# Designing a minibinder against a DUF1653 protein

The target is a DUF1653 domain-containing protein from the bacterial candidate phyla. The binding site spans an exposed strand, a neighbouring helix and their surroundings.

Target sequence: MYHGIILDLEFEDKAFPKKFNVFAKRKSTTSDWTIYGVEIADTDIGQTILEIQQAMKNDEPYYAHFYNNTELVVVFRQKIFTVTPDSSTWLPVVEYEKSIQIPEEQLDFQPNRFQDERGFFKYLE

Starting binder, 67 residues: NNGAVELDTAPLQKLFAIIKEAKAKGISKAEAERRARAVIEQETSDPQQRADYMGWFVRNHELYMRQ

Predicted structure:
Amino acid sequence: MYHGIILDLEFEDKAFPKKFNVFAKRKSTTSDWTIYGVEIADTDIGQTILEIQQAMKNDEPYYAHFYNNTELVVVFRQKIFTVTPDSSTWLPVVEYEKSIQIPEEQLDFQPNRFQDERGFFKYLE
Amino acid sequence: NNGAVELDTAPLQKLFAIIKEAKAKGISKAEAERRARAVIEQETSDPQQRADYMGWFVRNHELYMRQ
């Protein structure tokens, strides 16, 4: 079982995330965007990541991330990184994000573990 | 480095197309891997990158075939 974190602004069709099994949402309080938490079966993960990546707009350096108990997969329009929830493994992703001008403060990839989801999505409660 | 695997999207799409064809046509794991290796060798000469692409292929082939 993987969970994915995707932002609706990344897609030409802002309803695109709803085609997946949505387990949670976090709507911005200041802007017109929503973060979706989606559930993806292990057997579907490779195809689903590539589908989401191909649907991303290319007008800004967008990304999405996906995780299970042991992996953190960070997905950009042109590259995919497989790392772990341990931030000591993130240096190559941090360097890539700097090279495409994503601000470093956006690099926490939260949530990145199942145990962090309630805290992240409870933000809207 | 530090266990991170960094892969470019275009080769991954070619690799996943091999996986889909292997399931649809009953292509053996050994033959699918030979085709994947040929694609990977055309995309990079770096031994670590070749291993990373093949690892991605083997894992996603295993997962997809469970369907």

At the start, the binder's strand pairs with the target's, Val5 with target Thr82 and Leu7 with target Ile80. The binder's first and third helices meet the target helix spanning Asp42 to Gln54.

Structures and outcomes here are computed, not measured: each effect reflects how a structure prediction model rates the interface. Each step mutates the parent, the best binder so far.

## 1. L12P and R66L

Binder Leu12, in the first helix, rests against target Ile80, while Arg66, in the third, grazes target Thr43. Is it true that L12P with R66L leaves binding unaffected?

No, predicted binding drops sharply, and the parent stays. The model cannot place this variant reliably. Proline probably disrupts the helix, though neither mutation is tested alone.

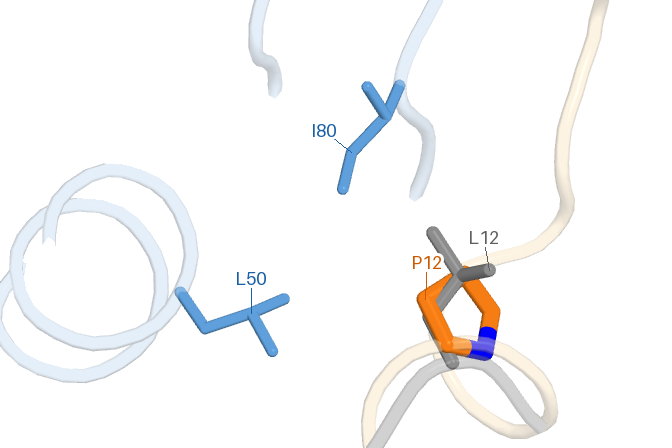
L12P beside target Leu50 and Ile80, with the old side chain gray, the new one orange and target residues blue. Dashes in these pictures mark polar contacts in a single prediction; a bond that most other predictions lack is treated as absent in the text.

## 2. W56K and R59N

In the binder's third helix, Trp56 brushes target Leu50, while Arg59 hydrogen-bonds to target Tyr2 and forms a salt bridge with target Glu71. After W56K and R59N, does the binder attach better?

No, it is predicted to attach far less well, and both mutations are dropped. No dependable complex emerges. Short, neutral asparagine cannot reproduce the salt bridge, and lysine puts a charge in place of a large aromatic ring. Either could be responsible.

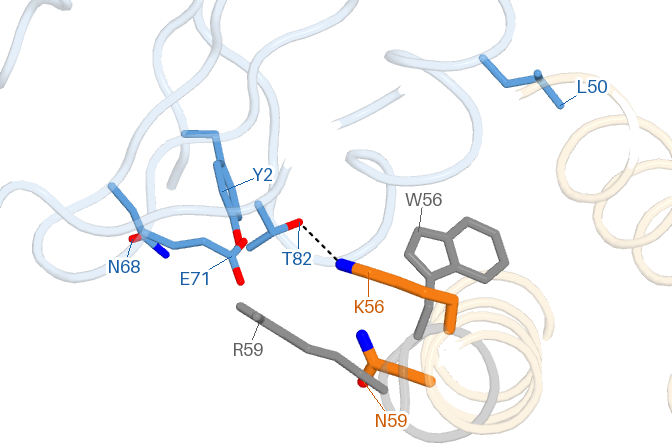
W56K and R59N with target Tyr2, Leu50, Asn68, Glu71 and Thr82.

## 3. L7F and L63N

Binder Leu7 shares a backbone hydrogen bond with target Ile80, and Leu63, in the third helix, lies against target Asp42. How does binding shift with L7F and L63N?

Predicted binding hardly shifts, so the parent stays. Phe7 keeps the backbone bond, Asn63 meets target Thr43, and binder Leu12 and Trp56 settle against target Leu50. The strand pairing apparently tolerates a larger hydrophobic side chain.

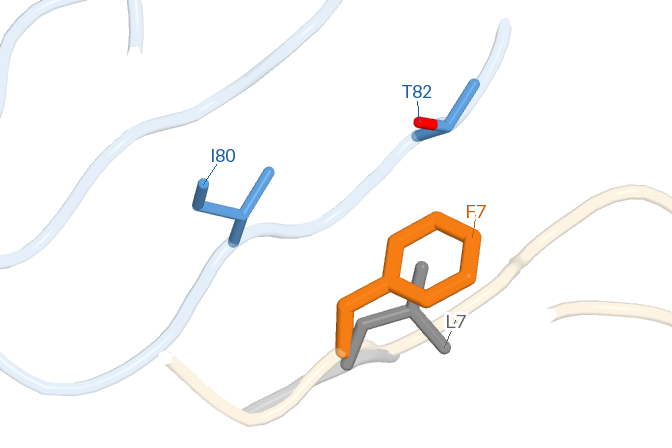
L7F beside target Ile80 and Thr82.

## 4. N1Q

Asn1, at the binder's tip, only skims target Pro92. Does the N1Q variant lose or gain affinity?

It gains predicted affinity and becomes the parent. Gln1 makes no lasting target contact, but binder Thr9 adds hydrogen bonds to the backbone of target Arg77 and Lys79. The benefit seems indirect, and the contacts do not show how the longer side chain produces it.

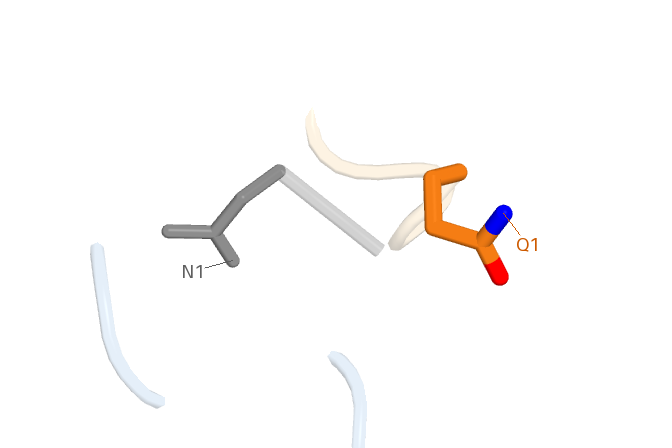
N1Q, with the old binder overlaid on the new pose and no target residue near enough to draw.

## 5. L7S and Q13H

Binder Leu7 pairs with the backbone of target Ile80, and Gln13, in the first helix, hydrogen-bonds to target Gln54. Would L7S and Q13H compromise the binder's hold?

Yes, the modelled hold is much weaker, and the parent is kept. The variant has no reliable placement. Serine can still make backbone bonds, so lost hydrophobic bulk may be the trouble, although His13 could also contribute.

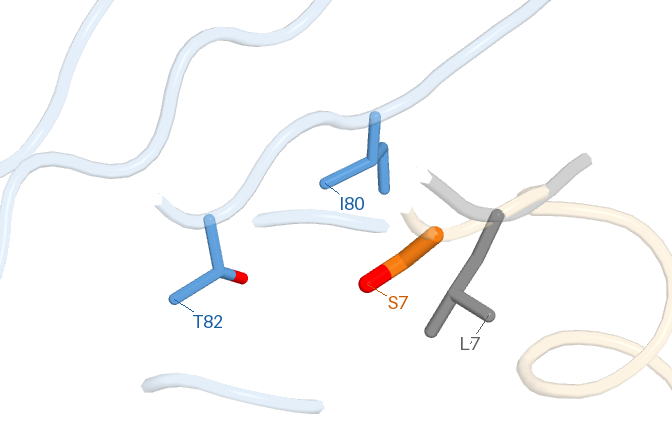
L7S beside target Ile80 and Thr82.

## 6. T9Y and Q67Y

Thr9, in the binder's first helix, hydrogen-bonds to target Gln53 and the backbone of target Arg77, Gln78 and Lys79. The binder's terminal Gln67 hydrogen-bonds to target Thr43 and Asp44. Is it true that T9Y with Q67Y leaves binding unaffected?

Yes, predicted binding is essentially unaffected, and the parent stays. Tyr9 keeps its backbone bond to target Gln78 and lies against target Leu50, Gln53 and Gln78, while Tyr67 rests on target Thr43. Aromatic packing may offset the lost side-chain hydrogen bonds.

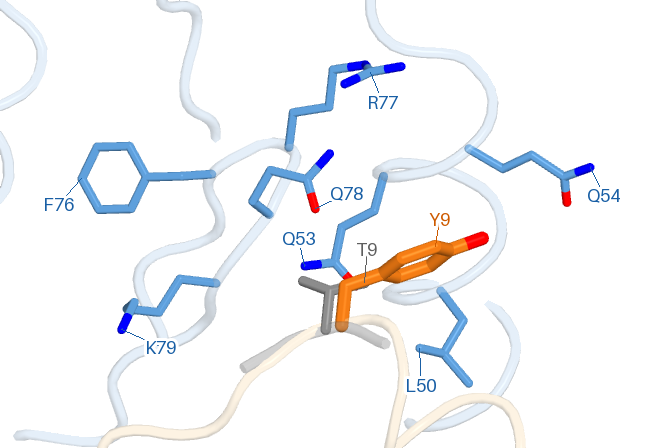
T9Y among target residues including Leu50, Gln53, Arg77, Gln78 and Lys79.

## 7. E6K

Glu6, on the binder's strand, sits against target Lys79 and Phe81 and forms a salt bridge with that lysine. How does binding shift with E6K?

It is expected to weaken greatly, so the mutation is discarded. The model finds no convincing bound arrangement. The likely cause is that attraction to target Lys79 turns into repulsion.

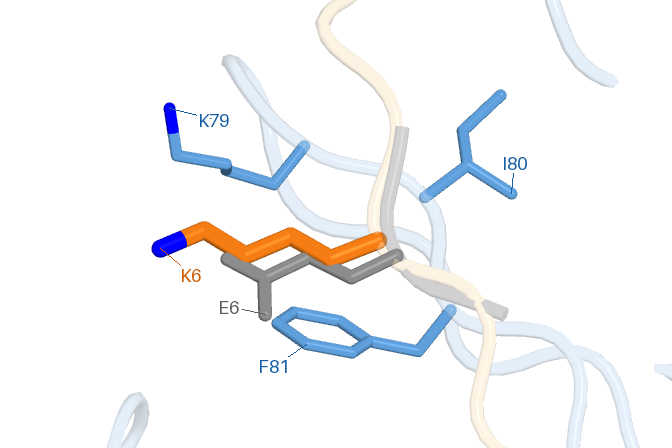
E6K with target Lys79, Ile80 and Phe81.

## 8. P11I and A38K

Neither Pro11, in the binder's first helix, nor Ala38, in its second, touches the target consistently. Does the variant with P11I and A38K lose or gain affinity?

It gains computed affinity, and both mutations carry forward. Neither new residue engages the target, and binder Thr9 loses its bond to target Arg77, so contacts do not explain the gain. Replacing proline might steady the helix, but Lys38 could matter too.

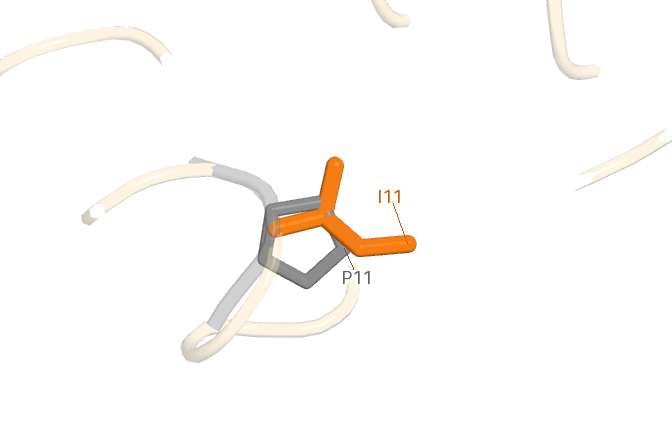
P11I, with no target residue close enough to show.

## 9. L12A and A30E

Binder Leu12 leans on target Ile80, while Ala30, in the second helix, has no stable target contact. Would L12A and A30E compromise the hold?

That is unlikely: the predicted hold tightens, and this becomes the parent. Ala12 only grazes target Leu50 and Ile80, and Glu30 stays off the interface. Binder Phe16 now reaches target Gly46, binder Leu63 meets target Tyr2, and binder Thr9 regains its bond to target Arg77, though binder Gln67 loses its hydrogen bonds. A smaller residue 12 may let the helix settle differently, but its effect is not separated from that of A30E.

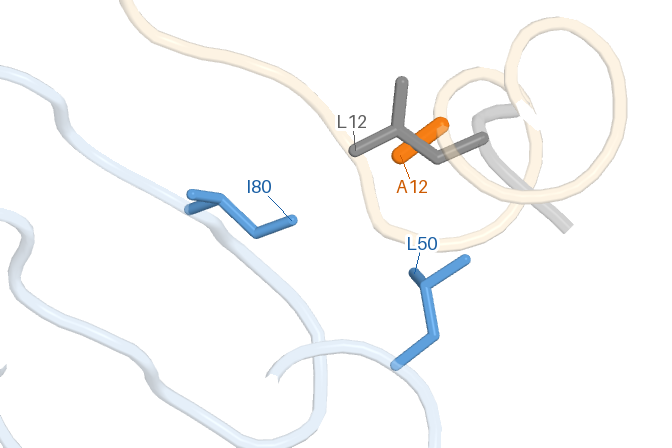
L12A beside target Leu50 and Ile80.

## 10. G3N

Gly3, in the binder's opening loop, lightly touches target Thr82, Val83 and Thr89. After G3N, does the binder attach better?

No, it is predicted to attach about as before, and the parent stays. Asn3 just brushes target Thr82, and binder Asp8 adds packing against target Lys79. This loop position does not seem to need glycine's flexibility.

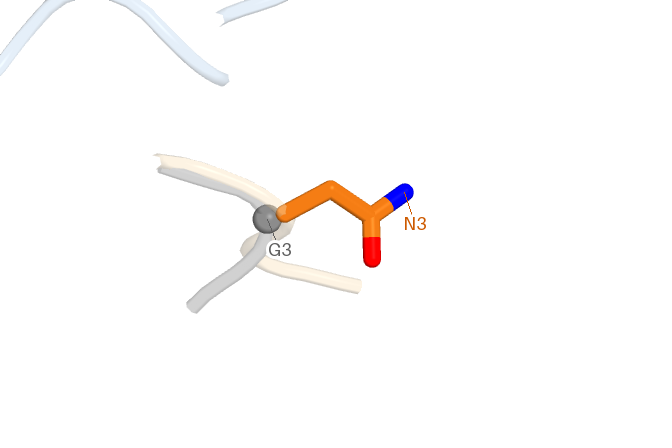
G3N, with no target residue within drawing range.

## 11. E6R and A12G

Binder Glu6 forms its salt bridge with target Lys79 and contacts target Phe81, while Ala12 skims target Leu50 and Ile80. How does binding shift with E6R and A12G?

Predicted binding weakens severely, and neither mutation is kept. The complex cannot be modelled with confidence. Arginine repeats the charge reversal of step 7, which may be enough by itself, and glycine could also loosen the helix.

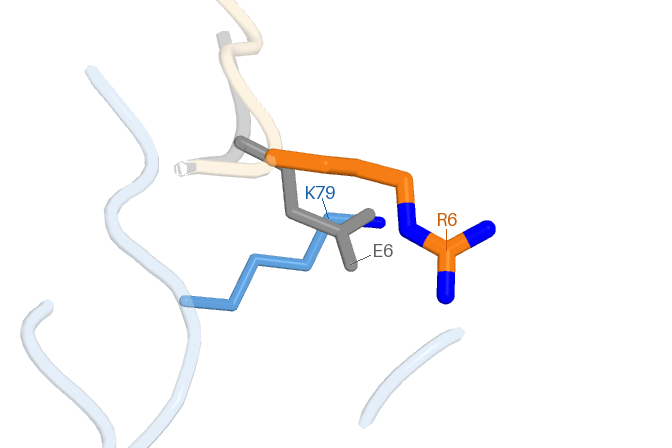
E6R with target Lys79, the old binder overlaid on the new pose.

## 12. E6A and L7D

On the binder's strand, Glu6 engages target Lys79 and Phe81, and Leu7 pairs with target Ile80. Does the variant with E6A and L7D lose or gain affinity?

It loses much of its predicted affinity, so the parent stands. Its position on the target is uncertain. Alanine cannot form the salt bridge, and aspartate is charged and poorly suited to strands, so both may contribute.

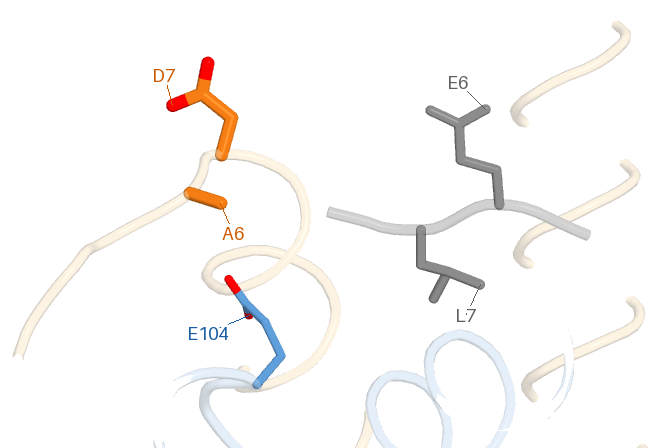
E6A and L7D with target Glu104, the old binder overlaid on the new pose.

## 13. G3N and T44V

Binder Gly3 brushes target Thr82, Val83 and Thr89, while Thr44, in a later binder loop, has no persistent target contact. Would G3N with T44V compromise the hold?

Probably not: the modelled hold tightens, and both mutations enter the parent. Asn3 grazes target Thr82, and Val44 remains off the interface. Binder Gln67 gains packing against target Thr43, while binder Leu63 leaves target Tyr2 and binder Arg66 loses a salt bridge to target Asp42. Since G3N alone makes little difference, T44V appears to matter, alone or with Asn3, though the contacts do not reveal why.

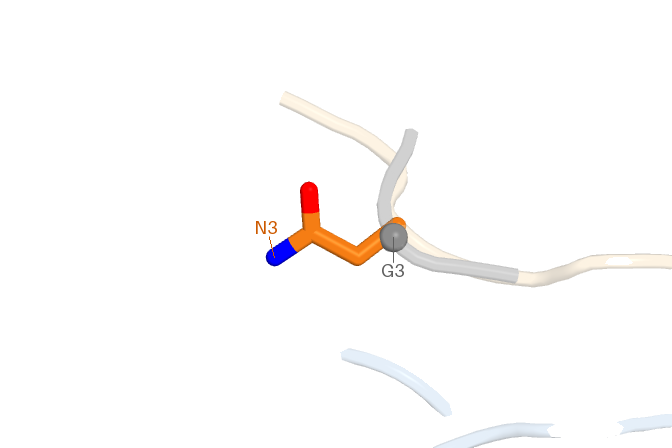
G3N, shown without target residues because none is near enough.

## 14. D8V and T9E

Asp8, on the binder's strand, forms a salt bridge with target Lys79, and Thr9 hydrogen-bonds to target Gln53, Gln78 and Lys79. Is it true that D8V with T9E leaves binding unaffected?

No, computed binding falls steeply, and the parent stays. No trustworthy placement is found. Since position 9 accepts tyrosine in step 6, the lost salt bridge or the new charge on Glu9 seems a likelier cause than losing threonine's hydroxyl.

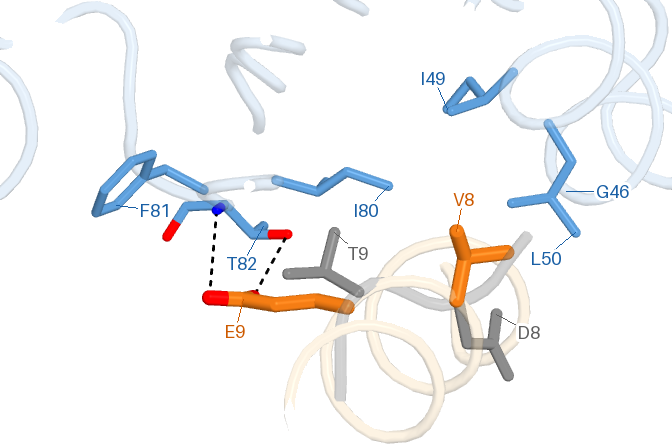
D8V and T9E with target residues including Leu50, Ile80 and Phe81, the old binder overlaid on the new pose.

## 15. N2S and A12L

Asn2, in the binder's opening loop, now only grazes target Pro92, and Ala12 lightly touches target Leu50 and Ile80. After N2S and A12L, does the binder attach better?

No, it is expected to attach less well, and the parent is retained. Ser2 still skims target Pro92. Leu12 again presses on target Ile80, but binder Phe16 loses target Gly46. This mirrors step 9 and suggests that alanine lets Phe16 sit better, although both comparisons include a second mutation.

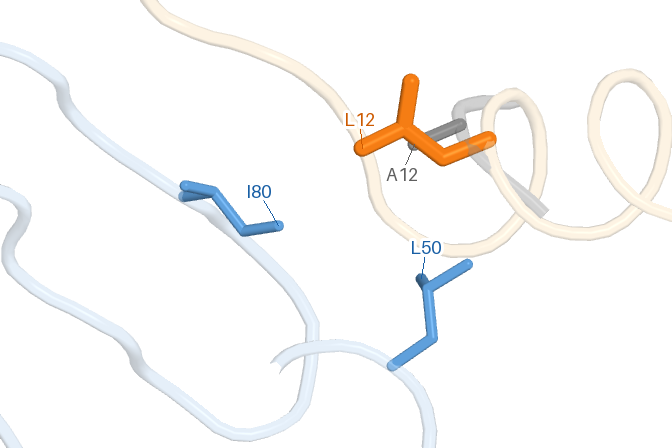
A12L beside target Leu50 and Ile80.

## 16. N2W and Q13Y

Binder Asn2 brushes target Pro92, and Gln13 now makes only glancing contact with target Leu50 and Gln54. How does binding shift with N2W and Q13Y?

Predicted binding weakens greatly, and the parent stays. Yet Trp2 lies against target Val83, Thr84 and Thr89, while Tyr13 rests on target Leu50 and hydrogen-bonds to the backbone of target Leu50 and Gln54. These added contacts do not explain the loss, though the bulky rings may strain the overall fit.

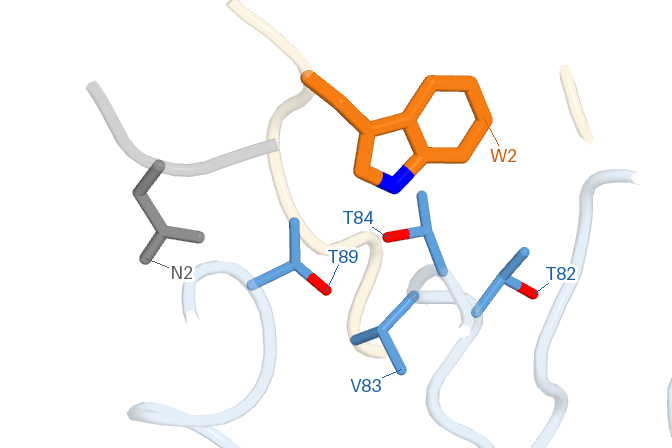
N2W with target Thr82, Val83, Thr84 and Thr89, the old binder overlaid on the new pose.

## The resulting design

The best design comes from step 13 and is predicted to bind far better than the start, with a confidently modelled interface. It carries N1Q, G3N, P11I, L12A, A30E, A38K and T44V.

Final sequence: QNNAVELDTAIAQKLFAIIKEAKAKGISKEEAERRARKVIEQEVSDPQQRADYMGWFVRNHELYMRQ

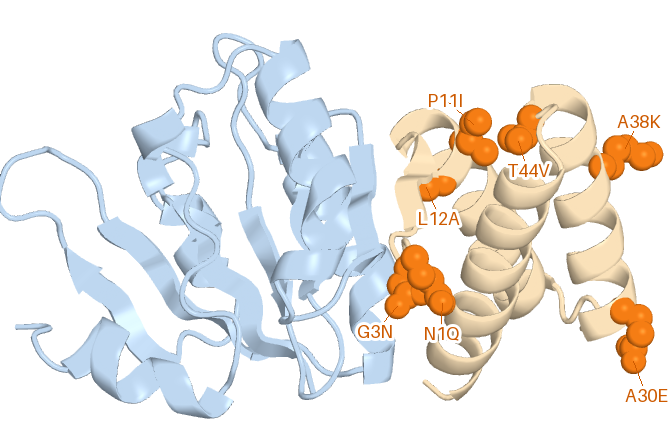
The final complex, with the target pale blue, the binder pale orange and side chains that differ from the start as orange spheres.

## What this target wants from a binder

The predictions favor a binder strand whose positions 5 and 7 pair with the backbone of target Thr82 and Ile80. Position 7 appears to suit a hydrophobic side chain, leucine or phenylalanine. Acidic residues at 6 and 8 complement target Lys79, with the clearest evidence for Glu6.

In the binder's first helix, Thr9 supplies hydrogen bonds around target Gln53 and Gln78, though tyrosine seems tolerable. Small, helix-friendly Ala12 accompanies the fit of Phe16 against target Gly46, Gln47 and Leu50. In the third helix, long, positive Arg59 reaches target Tyr2 and Glu71. The contacts of binder Leu63 and Gln67 look more replaceable.

The predictions disfavor a positive charge at position 6. Paired mutations also caution against serine or aspartate at 7, proline or glycine at 12, Val8 with Glu9, large aromatics at both 2 and 13, and replacing Trp56 and Arg59 together. Every retained mutation has little or no target contact, so the predictions favor preserving the central interface while refining the binder around it.